# Antibody mutations against a Solanaceae protein

The target is the No apical meristem-associated C-terminal domain-containing protein from Solanaceae.

Target sequence: MSRSSGYSLNEDKLLCQIYVDISQDPITGICQSYDQFWVRIEQSYNNLKEESWIYRNKKSLQCRIALIEKAVRKLSACIRQIENLHPSGASDIDIINQAKILLMQEPTYKKGFKFDHVWNLMKDFEKFKDIDTGKKKFEDKALLCNHRSPRLLVLHHL

Starting antibody Fv, numbered sequentially along each chain: VH: EVQLVQSGAEVKKPGESLKISCKGSGYSSNSPFIGWVRQMPGKGLEWMGMIYIDVSLKRYSPSFQGQVTISADKSITTAYLQWSSLKASDTAMYYCARYVFSGMGLVLVPWGQGTLVTVSS VL: DIVMTQTPLSSPVTLGQPASISCRSSQSLLSGDGNDVLSWLQQRPGQPPRLLIYKASSRASGVPDRFSGSGAGTDFTLKISRVEAEDVGVYYCMQNLLLPNTFGGGTKVEIK

The two are predicted to dock like this:
């Protein structure tokens, strides 16, 4: 597998920051369609990227964010499990390290957590998403990389 | 509530170095994209470049590429504009401004108060 | 780079009369979401620039309704329906669709 086809650490950082910033934009949050949302991310990413980075289309960006979000949610869940087992006396780094070992029991993550470089940003954004909606009715609709199923995700704020 | 506070006015001689700062406060979320804009005496606004502080990702106007250095210290939410060797033609007002997403575009709001740089022999 | 051309360079106006400022871009500012990515800025004497209009026609918070923006594609207009003394200053258009972002040359509005 060529390294040139994957996302670099800085590409992930830029993408995640744009994704979070556009998701949290109070001016457009209520009226923003799924298509408008990802068009905004695509244009912003490719306008703000370094000139040497390859162009990334909407589908590539969607798939990368989905991969990162899934991993972040899984690690967050593992952290909560470890915290429940031994809430006193453990350092934050000890809890995270144990949670990463727990995560490796999942077949998908047996090689470990790959997104430390965006973890702090994305873990806080996942908490924001849960608090902001207060609802579970707009859960992710079957958005998967490398498949042909149609998708619709509507992002709304009140 | 978001505020950008720039470093004070500077009086310099040609050939001296200079680093001016733009410190942000009042952010409710992520680190900002900061733009730098020059205004020469009696002239219009010129976009110099921008920086995304968290990644130190920067872009320069072609007119300023190689003429200045844009940098940041994310631990204090501060962007910098730096010259290694000032020229008299660098005499100008320098503004920083925060980029905010508005739809597909970016808008500059708020603006810093400006830093006057005077370079004379 | 997108070139932004403003006219007029100077607009002396009698107090209470309208002012109209034109901005033309060398290429369309229409983005994929259907909005024109053009801003209007006001710079009063001795002050930093201030956002007036974004997305060609949307007024920023706190901007009086005597300011209006219009236009699409490559041709844009800022209008002040009745110029007041506080409106003296220089007005700039700016495109934020592509980097490098670019400004018009400015239009000085002054009381005649």
């Amino acid at each position: 597998m060529s390294r040139s086809s994957g996302y670099s650490l800085n590409e992930d950082k830029l993408l995640c920051q744009i994704y979070v910033d556009i998701s949290q934009d109070p001016i457009t949050g209520i009226c923003q369609s799924y298509d408008q949302f990802w068009v905004r991310i695509e244009q912003s990413y490719n306008n703000l990227k370094e000139e040497s980075w390859i162009y990334r289309n909407k589908k590539s960006l969607q798939c990368r964010i989905a991969l990162i979000e899934k991993a972040v949610r899984k690690l967050s869940a593992c952290i909560r499990q470890i915290e429940n087992l031994h809430p006193s006396g453990a350092s934050d780094i000890d809890i995270i390290n144990q949670a990463k070992i727990l995560l490796m029991q999942e077949p998908t993550y047996k090689k470990g957590f790959k997104f430390d470089h965006v973890w702090n940003l994305m873990k806080d954004f996942e908490k924001f998403k849960d608090i902001d909606t207060g609802k579970k009715k707009f859960e992710d609709k079957a958005l998967l990389c490398n498949h042909r199923s149609p998708r619709l995700l509507v992002l709304h704020h009140l | 509530e978001v505020q950008l506070v720039q470093s004070g006015a500077e009086v310099k001689k040609p050939g001296e170095s200079l680093k001016i700062s733009c410190k942000g406060s009042g952010y409710s979320s992520n680190s900002p994209f900061i733009g730098w804009v020059r205004q020469m005496p009696g002239k219009g606004l010129e976009w110099m470049g921008m920086i995304y502080i968290d990644v130190s990702l920067k872009r320069y106007s072609p007119s300023f590429q190689g003429q200045v250095t844009i940098s940041a210290d994310k631990s204090i939410t501060t962007a910098y504009l730096q010259w290694s060797s000032l020229k008299a033609s660098d005499t100008a007002m320098y503004y920083c401004a925060r980029y905010v997403f508005s739809g597909m575009g970016l808008v500059l709001v708020p603006w810093g108060q400006g830093t006057l740089v005077t370079v004379s022999s | 780079d997108i070139v932004m051309t403003q006219t007029p360079l100077s607009s002396p106006v009698t107090l209470g009369q309208p002012a109209s400022i034109s901005c033309r871009s060398s290429q369309s500012l229409l983005s994929g979401d259907g909005n024109d990515v053009l801003s209007w800025l006001q710079q009063r004497p001795g002050q930093p620039p201030r956002l007036l209009i974004y997305k060609a026609s949307s007024r920023a918070s706190g901007v009086p309704d005597r300011f209006s923006g219009s236009g699409a594609g490559t041709d844009f207009t800022l209008k002040i329906s009745r110029v007041e003394a506080e409106d003296v200053g220089v007005y700039y258009c700016m495109q934020n669709l592509l980097l490098p972002n670019t400004f018009g040359g400015g239009t000085k509005v002054e009381i005649k």

Every structure and binding outcome here comes from computational prediction, with nothing measured.

## Heavy-chain Asn30Val + light-chain Leu98Asn

Problem: How should this mutant rank against the starting design?

Solution: Level in predicted binding. Heavy-chain Asn30 rests against target Gln17 and hydrogen-bonds to target Asp21. Valine loses that bond, but its backbone bonds to Gln17, perhaps compensating. Light-chain position 98 only grazes target Asn47 either way. Neither mutation is kept.

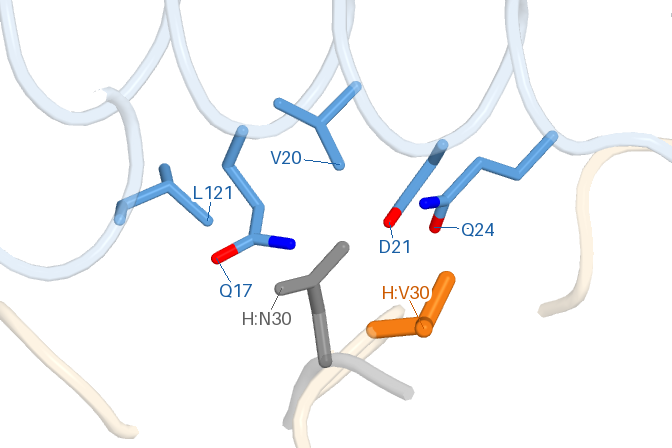
Heavy-chain Asn30Val near target Gln17 and Asp21, with the old side chain gray, the new one orange and target residues blue. Each close-up shows one of several predicted models, with close polar atoms joined by dashes; only those that persist from model to model count as bonds in the text.

## Heavy-chain Tyr52Asp

Problem: Does Tyr52Asp weaken binding?

Solution: Yes, predicted binding falls sharply. Tyrosine lies against target Leu14 and Gln17 and hydrogen-bonds to the latter. The mutant has no reliable pose, but a short, charged aspartate probably cannot cover the leucine as a ring does. Tyrosine stays.

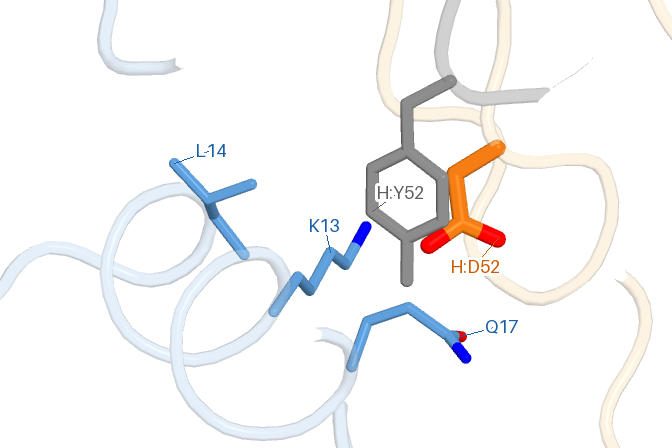
Heavy-chain Tyr52Asp beside target Lys13, Leu14 and Gln17.

## Heavy-chain Phe33Val

Problem: With Phe33Val swapped in, does the antibody hold the target differently?

Solution: Yes, its predicted hold is far weaker. Phenylalanine spans target Gln17 and Leu48, and valine is probably too short to bridge them, although the mutant cannot be placed with confidence. Phenylalanine stays.

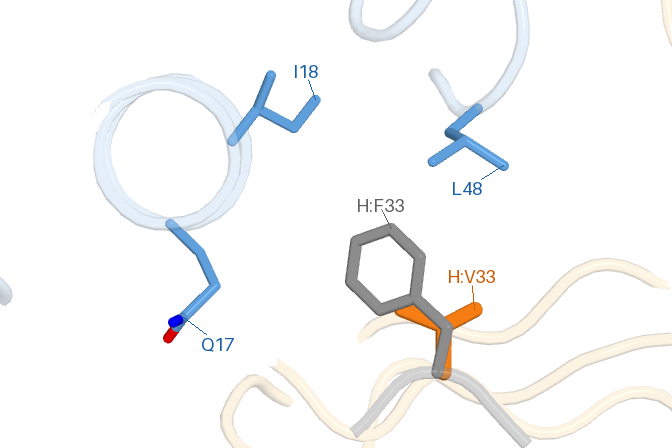
Heavy-chain Phe33Val with target Gln17, Ile18 and Leu48.

## Heavy-chain Tyr52Trp + light-chain Leu97Tyr

Problem: Does this mutant bind more or less avidly than the best design so far?

Solution: Less avidly, by prediction. Heavy-chain Tyr52 fits against target Leu14 and Gln17, while light-chain Leu97 brushes target Asn47. The larger replacements may crowd the interface, but their placement is uncertain and neither is tested alone. Both are dropped.

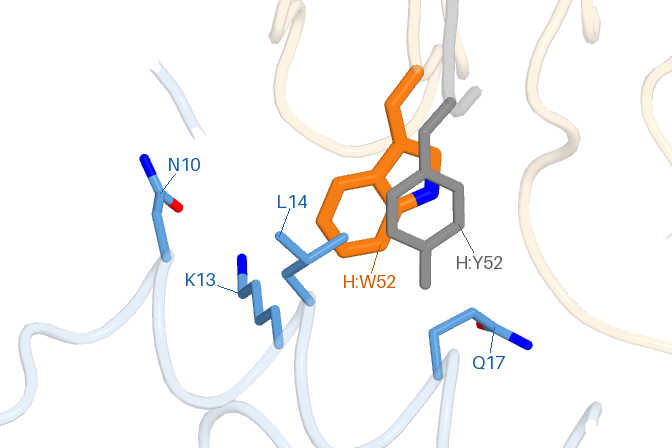
Heavy-chain Tyr52Trp with target Lys13, Leu14 and Gln17.

## Heavy-chain Phe101Tyr

Problem: Where does Phe101Tyr rank against the best design so far?

Solution: About level in predicted binding. Phenylalanine contacts target Ile18, Asp21, Ile22, Ser44 and Leu48. Tyrosine retains only Asp21 and Ile22, but the pose shifts and heavy-chain Val100 meets target Leu158, possibly offsetting the loss. The mutation is not kept.

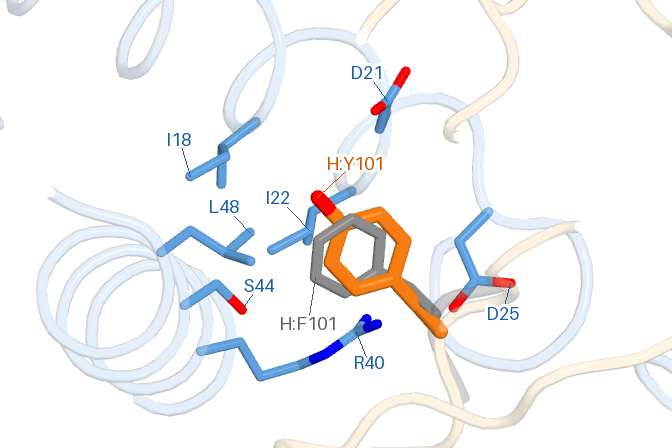
Heavy-chain Phe101Tyr among target Ile18, Asp21, Ile22, Ser44 and Leu48.

## Heavy-chain Val55Ile

Problem: Does Val55Ile weaken binding?

Solution: No, it greatly strengthens predicted binding. Both side chains lean on target Asn10 and Lys13, and isoleucine's extra carbon may fill the space against this helix better. Nearby, heavy-chain Tyr52 gains a hydrogen bond to the target Lys13 backbone, and heavy-chain Leu57 reaches target Lys49.

There are apparent costs: heavy-chain Lys74 approaches the like-charged target Lys13, heavy-chain Phe101 leaves target Ile18 and Asp21, and heavy-chain Gly103 loses its backbone bond to target Arg40. The contacts therefore only partly explain so large a gain. This mutant becomes the best design so far.

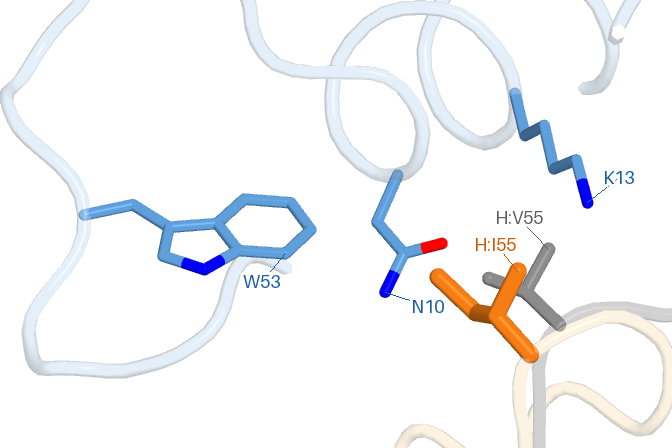
Heavy-chain Val55Ile beside target Asn10, Lys13 and Trp53.

## Heavy-chain Lys58Arg + Gly103Asn

Problem: Does adding this pair to the Val55Ile design change its hold?

Solution: Not really; the predicted hold is similar. Heavy-chain position 58 has no lasting target contact with either residue. Heavy-chain Asn103 keeps glycine's backbone bond to target Asp25 and adds packing against Asp25 and Ile27, without evident benefit. Neither mutation is kept.

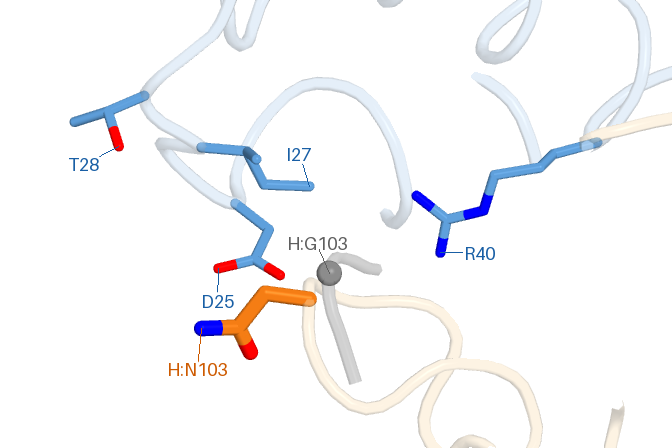
Heavy-chain Gly103Asn near target Asp25 and Ile27.

## Heavy-chain Ser29Val + Phe33Arg

Problem: Is this mutant a more or less avid binder than the best design so far?

Solution: Far less avid, as modelled. Heavy-chain position 29 makes no stable contact before or after. Heavy-chain Arg33 trades packing against target Leu14, Gln17 and Leu48 for a salt bridge to target Asp21. The pose shifts, and heavy-chain Tyr52, Ile55 and Leu57 lose contacts too. Given Phe33Val, losing the ring is the likelier cause, though this pair does not isolate it. Both mutations are dropped.

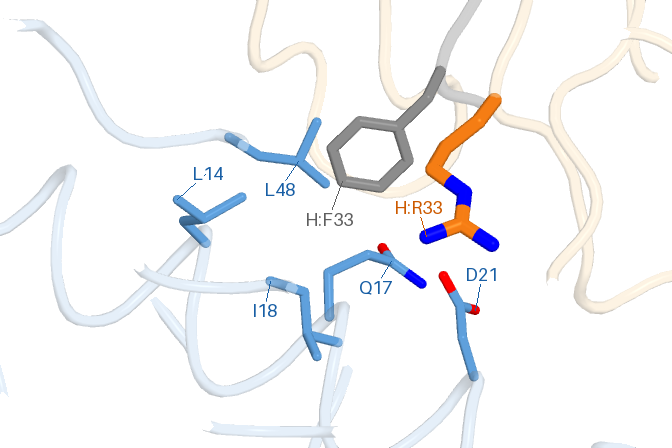
Heavy-chain Phe33Arg with target Leu14, Gln17, Asp21 and Leu48.

## Light-chain Val37Asp

Problem: How does Val37Asp rank beside the best design so far?

Solution: Level, according to the prediction. Valine makes no consistent contact, and aspartate only skims target Gln43, so the charge is probably too peripheral to matter. Valine stays.

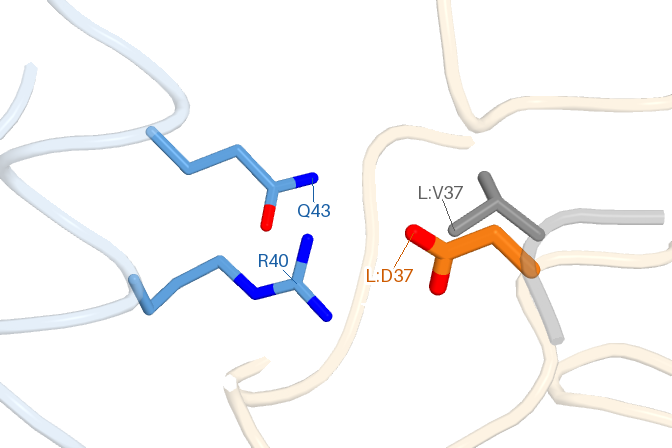
Light-chain Val37Asp near target Arg40 and Gln43.

## Heavy-chain Ser102Lys + light-chain Ser31Thr

Problem: Does this pair weaken binding?

Solution: No, predicted binding looks unaffected. Heavy-chain Ser102 touches target Asp25 and bonds through its backbone to target Arg40, whereas lysine scarcely reaches either. Light-chain position 31 grazes target Gln43 throughout. Target Arg40 loses its salt bridge with light-chain Asp33 but picks up heavy-chain Gly103 and Met104, which may balance out. Neither mutation is kept.

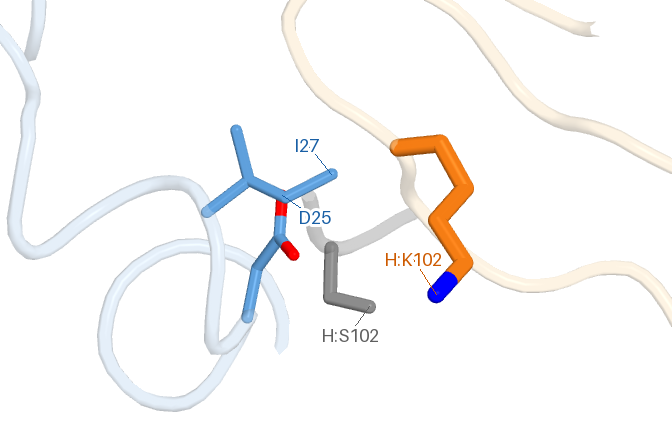
Heavy-chain Ser102Lys near target Asp25 and Ile27, with the old binder laid onto the new pose.

## Heavy-chain Ser29Asp + light-chain Leu98Asp

Problem: If both aspartates go in, does the grip change?

Solution: Yes, the predicted grip loosens. Heavy-chain position 29 still lacks a stable contact, and light-chain position 98 still brushes target Asn47. Elsewhere, despite some new packing, heavy-chain Ser102 loses its bond to target Arg40 and light-chain Leu99 leaves target Leu48. Added negative charge may suit this acid-bearing surface poorly, but the contacts give no clear cause. Both mutations are dropped.

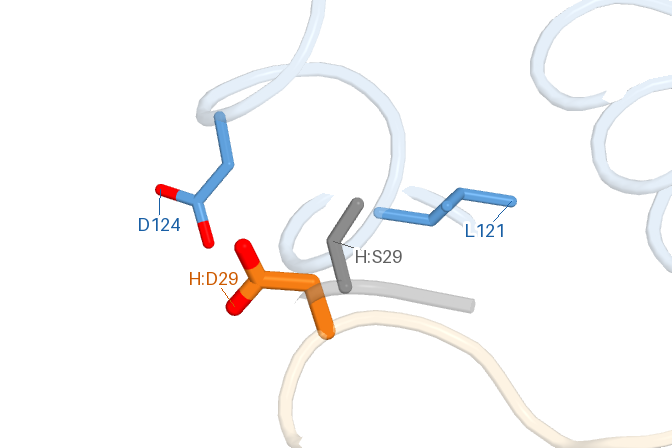
Heavy-chain Ser29Asp with target Leu121 and Asp124.

## Heavy-chain Phe101Leu

Problem: Does Phe101Leu bind more or less avidly than the best design so far?

Solution: About equally, by prediction. Leucine exchanges the ring's contact with target Leu48 for one with target Ile18, and light-chain Tyr54 meets target Ile27. One hydrophobic contact seems able to replace another here. The mutation is not kept.

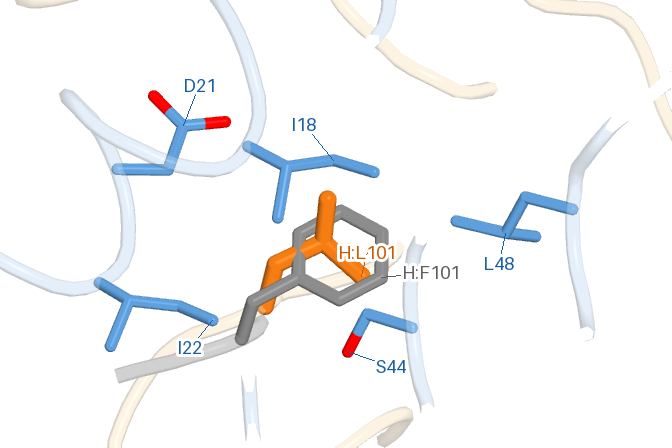
Heavy-chain Phe101Leu among target Ile18, Asp21 and Leu48.

## Heavy-chain Gly103Tyr + Gly105Val

Problem: Where should this mutant rank against the best design so far?

Solution: Above it in predicted binding. Heavy-chain Tyr103 preserves the backbone bond to target Asp25 and adds packing against target Ile27. Heavy-chain Val105, like glycine, hardly touches target Arg40. Amid other rearrangements, heavy-chain Met104 gains a backbone bond to target Asp25, and heavy-chain Arg59 meets target Glu51.

Covering the hydrophobic isoleucine may help, as may stiffening the loop by replacing two glycines, but neither mutation can be credited alone. Both join Val55Ile in the best design so far.

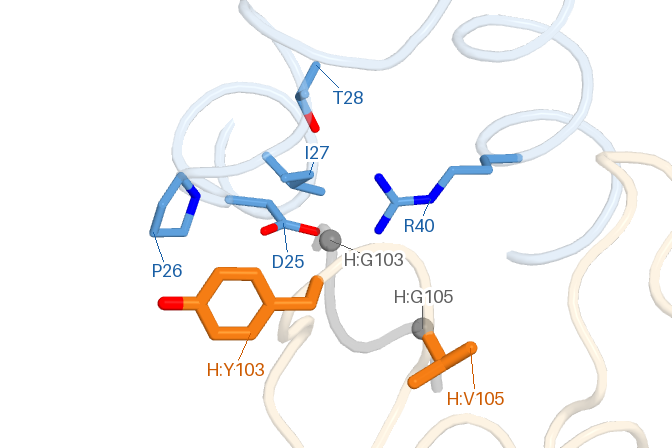
Heavy-chain Gly103Tyr + Gly105Val with target Asp25, Ile27 and Arg40.

## Heavy-chain Phe101Leu + Tyr103Phe

Problem: Do these mutations weaken binding?

Solution: Yes, predicted binding declines. Heavy-chain Leu101 keeps target Asp21 but trades Ile22 and Ser44 for Ile18. Heavy-chain Phe103 retains tyrosine's contacts, while light-chain Gly32 and Asp33 lose hydrogen bonds to target Gln43 and Gln32, respectively. Phe101Leu alone is neutral in the earlier loop, so either the missing hydroxyl matters or the altered loop tolerates leucine less well. Both are dropped.

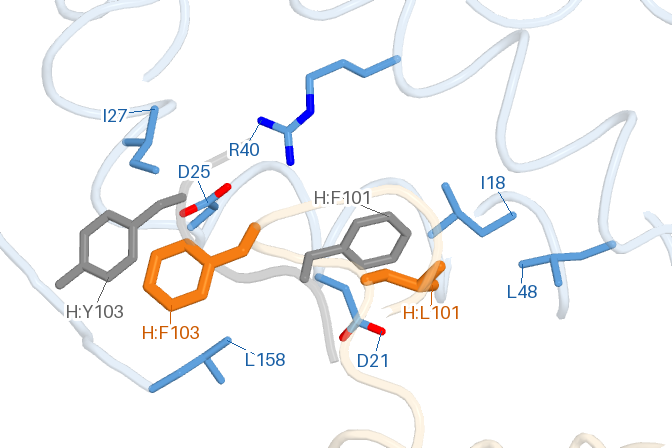
Heavy-chain Phe101Leu + Tyr103Phe with target Ile18, Asp21, Asp25 and Ile27.

## Light-chain Leu98Gln

Problem: With Leu98Gln in place, does the antibody hold on differently?

Solution: No, its modelled hold is much the same. Both residues merely graze target Asn47, which probably explains the tolerance. Light-chain Leu97 loses its backbone bond to that asparagine, while heavy-chain Tyr103 gains contact with target Pro26. Leucine stays.

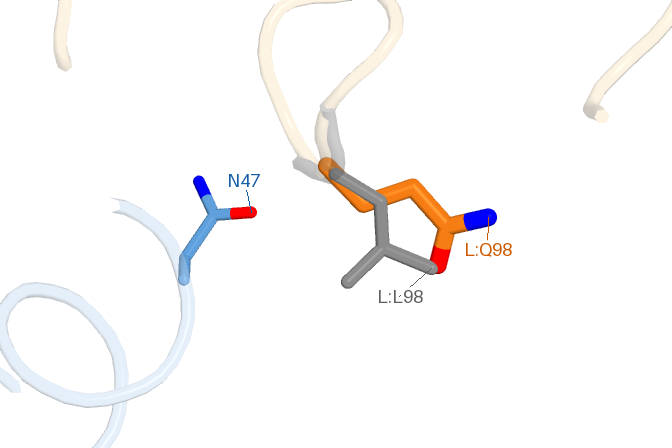
Light-chain Leu98Gln beside target Asn47.

## Heavy-chain Phe33Met

Problem: Does Phe33Met bind more or less avidly than the best design so far?

Solution: Far less avidly, by prediction. Phenylalanine touches target Leu14, Gln17 and Leu48, whereas methionine reaches only Leu48. Heavy-chain Ser31 also loses its backbone bond to target Gln17. Hydrophobicity alone seems insufficient without the broad, rigid ring. Phenylalanine stays.

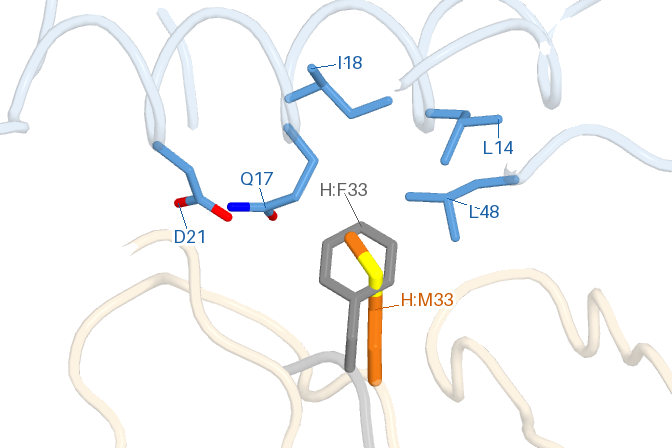
Heavy-chain Phe33Met with target Leu14, Gln17 and Leu48.

## Heavy-chain Val55Ile + Gly103Tyr + Gly105Val

The best design overall carries these three mutations and is predicted to bind far better than the start, with a confidently modelled interface.

Final sequence: VH: EVQLVQSGAEVKKPGESLKISCKGSGYSSNSPFIGWVRQMPGKGLEWMGMIYIDISLKRYSPSFQGQVTISADKSITTAYLQWSSLKASDTAMYYCARYVFSYMVLVLVPWGQGTLVTVSS VL: DIVMTQTPLSSPVTLGQPASISCRSSQSLLSGDGNDVLSWLQQRPGQPPRLLIYKASSRASGVPDRFSGSGAGTDFTLKISRVEAEDVGVYYCMQNLLLPNTFGGGTKVEIK

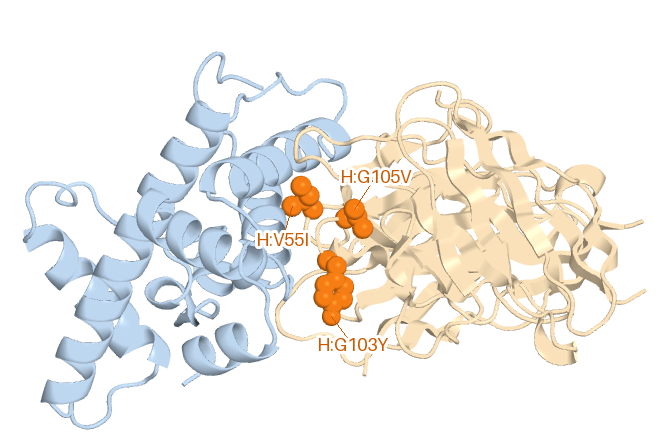
The whole final complex, with the target pale blue, the binder pale orange and side chains that differ from the start as orange spheres.

Against the target helix bearing Asn10, Lys13, Leu14 and Gln17, the predictions favor heavy-chain Phe33 for its ring, Tyr52 for packing and hydrogen bonding, and Ile55 over the smaller valine. Near target Asp25 and Ile27, they favor heavy-chain Tyr103 together with Val105. Heavy-chain position 101 accepts tyrosine or leucine in earlier designs, but phenylalanine is the safer choice in the final loop.

The modelled interface also uses salt bridges from heavy-chain Arg59 to target Glu51 and from light-chain Asp33 to target Arg40, plus light-chain backbone bonds to target Gln43 and Asn47, though no mutant isolates their value.

The predictions argue against small, charged or flexible replacements for heavy-chain Phe33, aspartate at heavy-chain position 52, and paired aspartates at heavy-chain 29 and light-chain 98. They also disfavor heavy-chain Tyr52Trp + light-chain Leu97Tyr. Overall, they favor preserving the aromatic core and adding closely fitting, largely nonpolar bulk at its edges.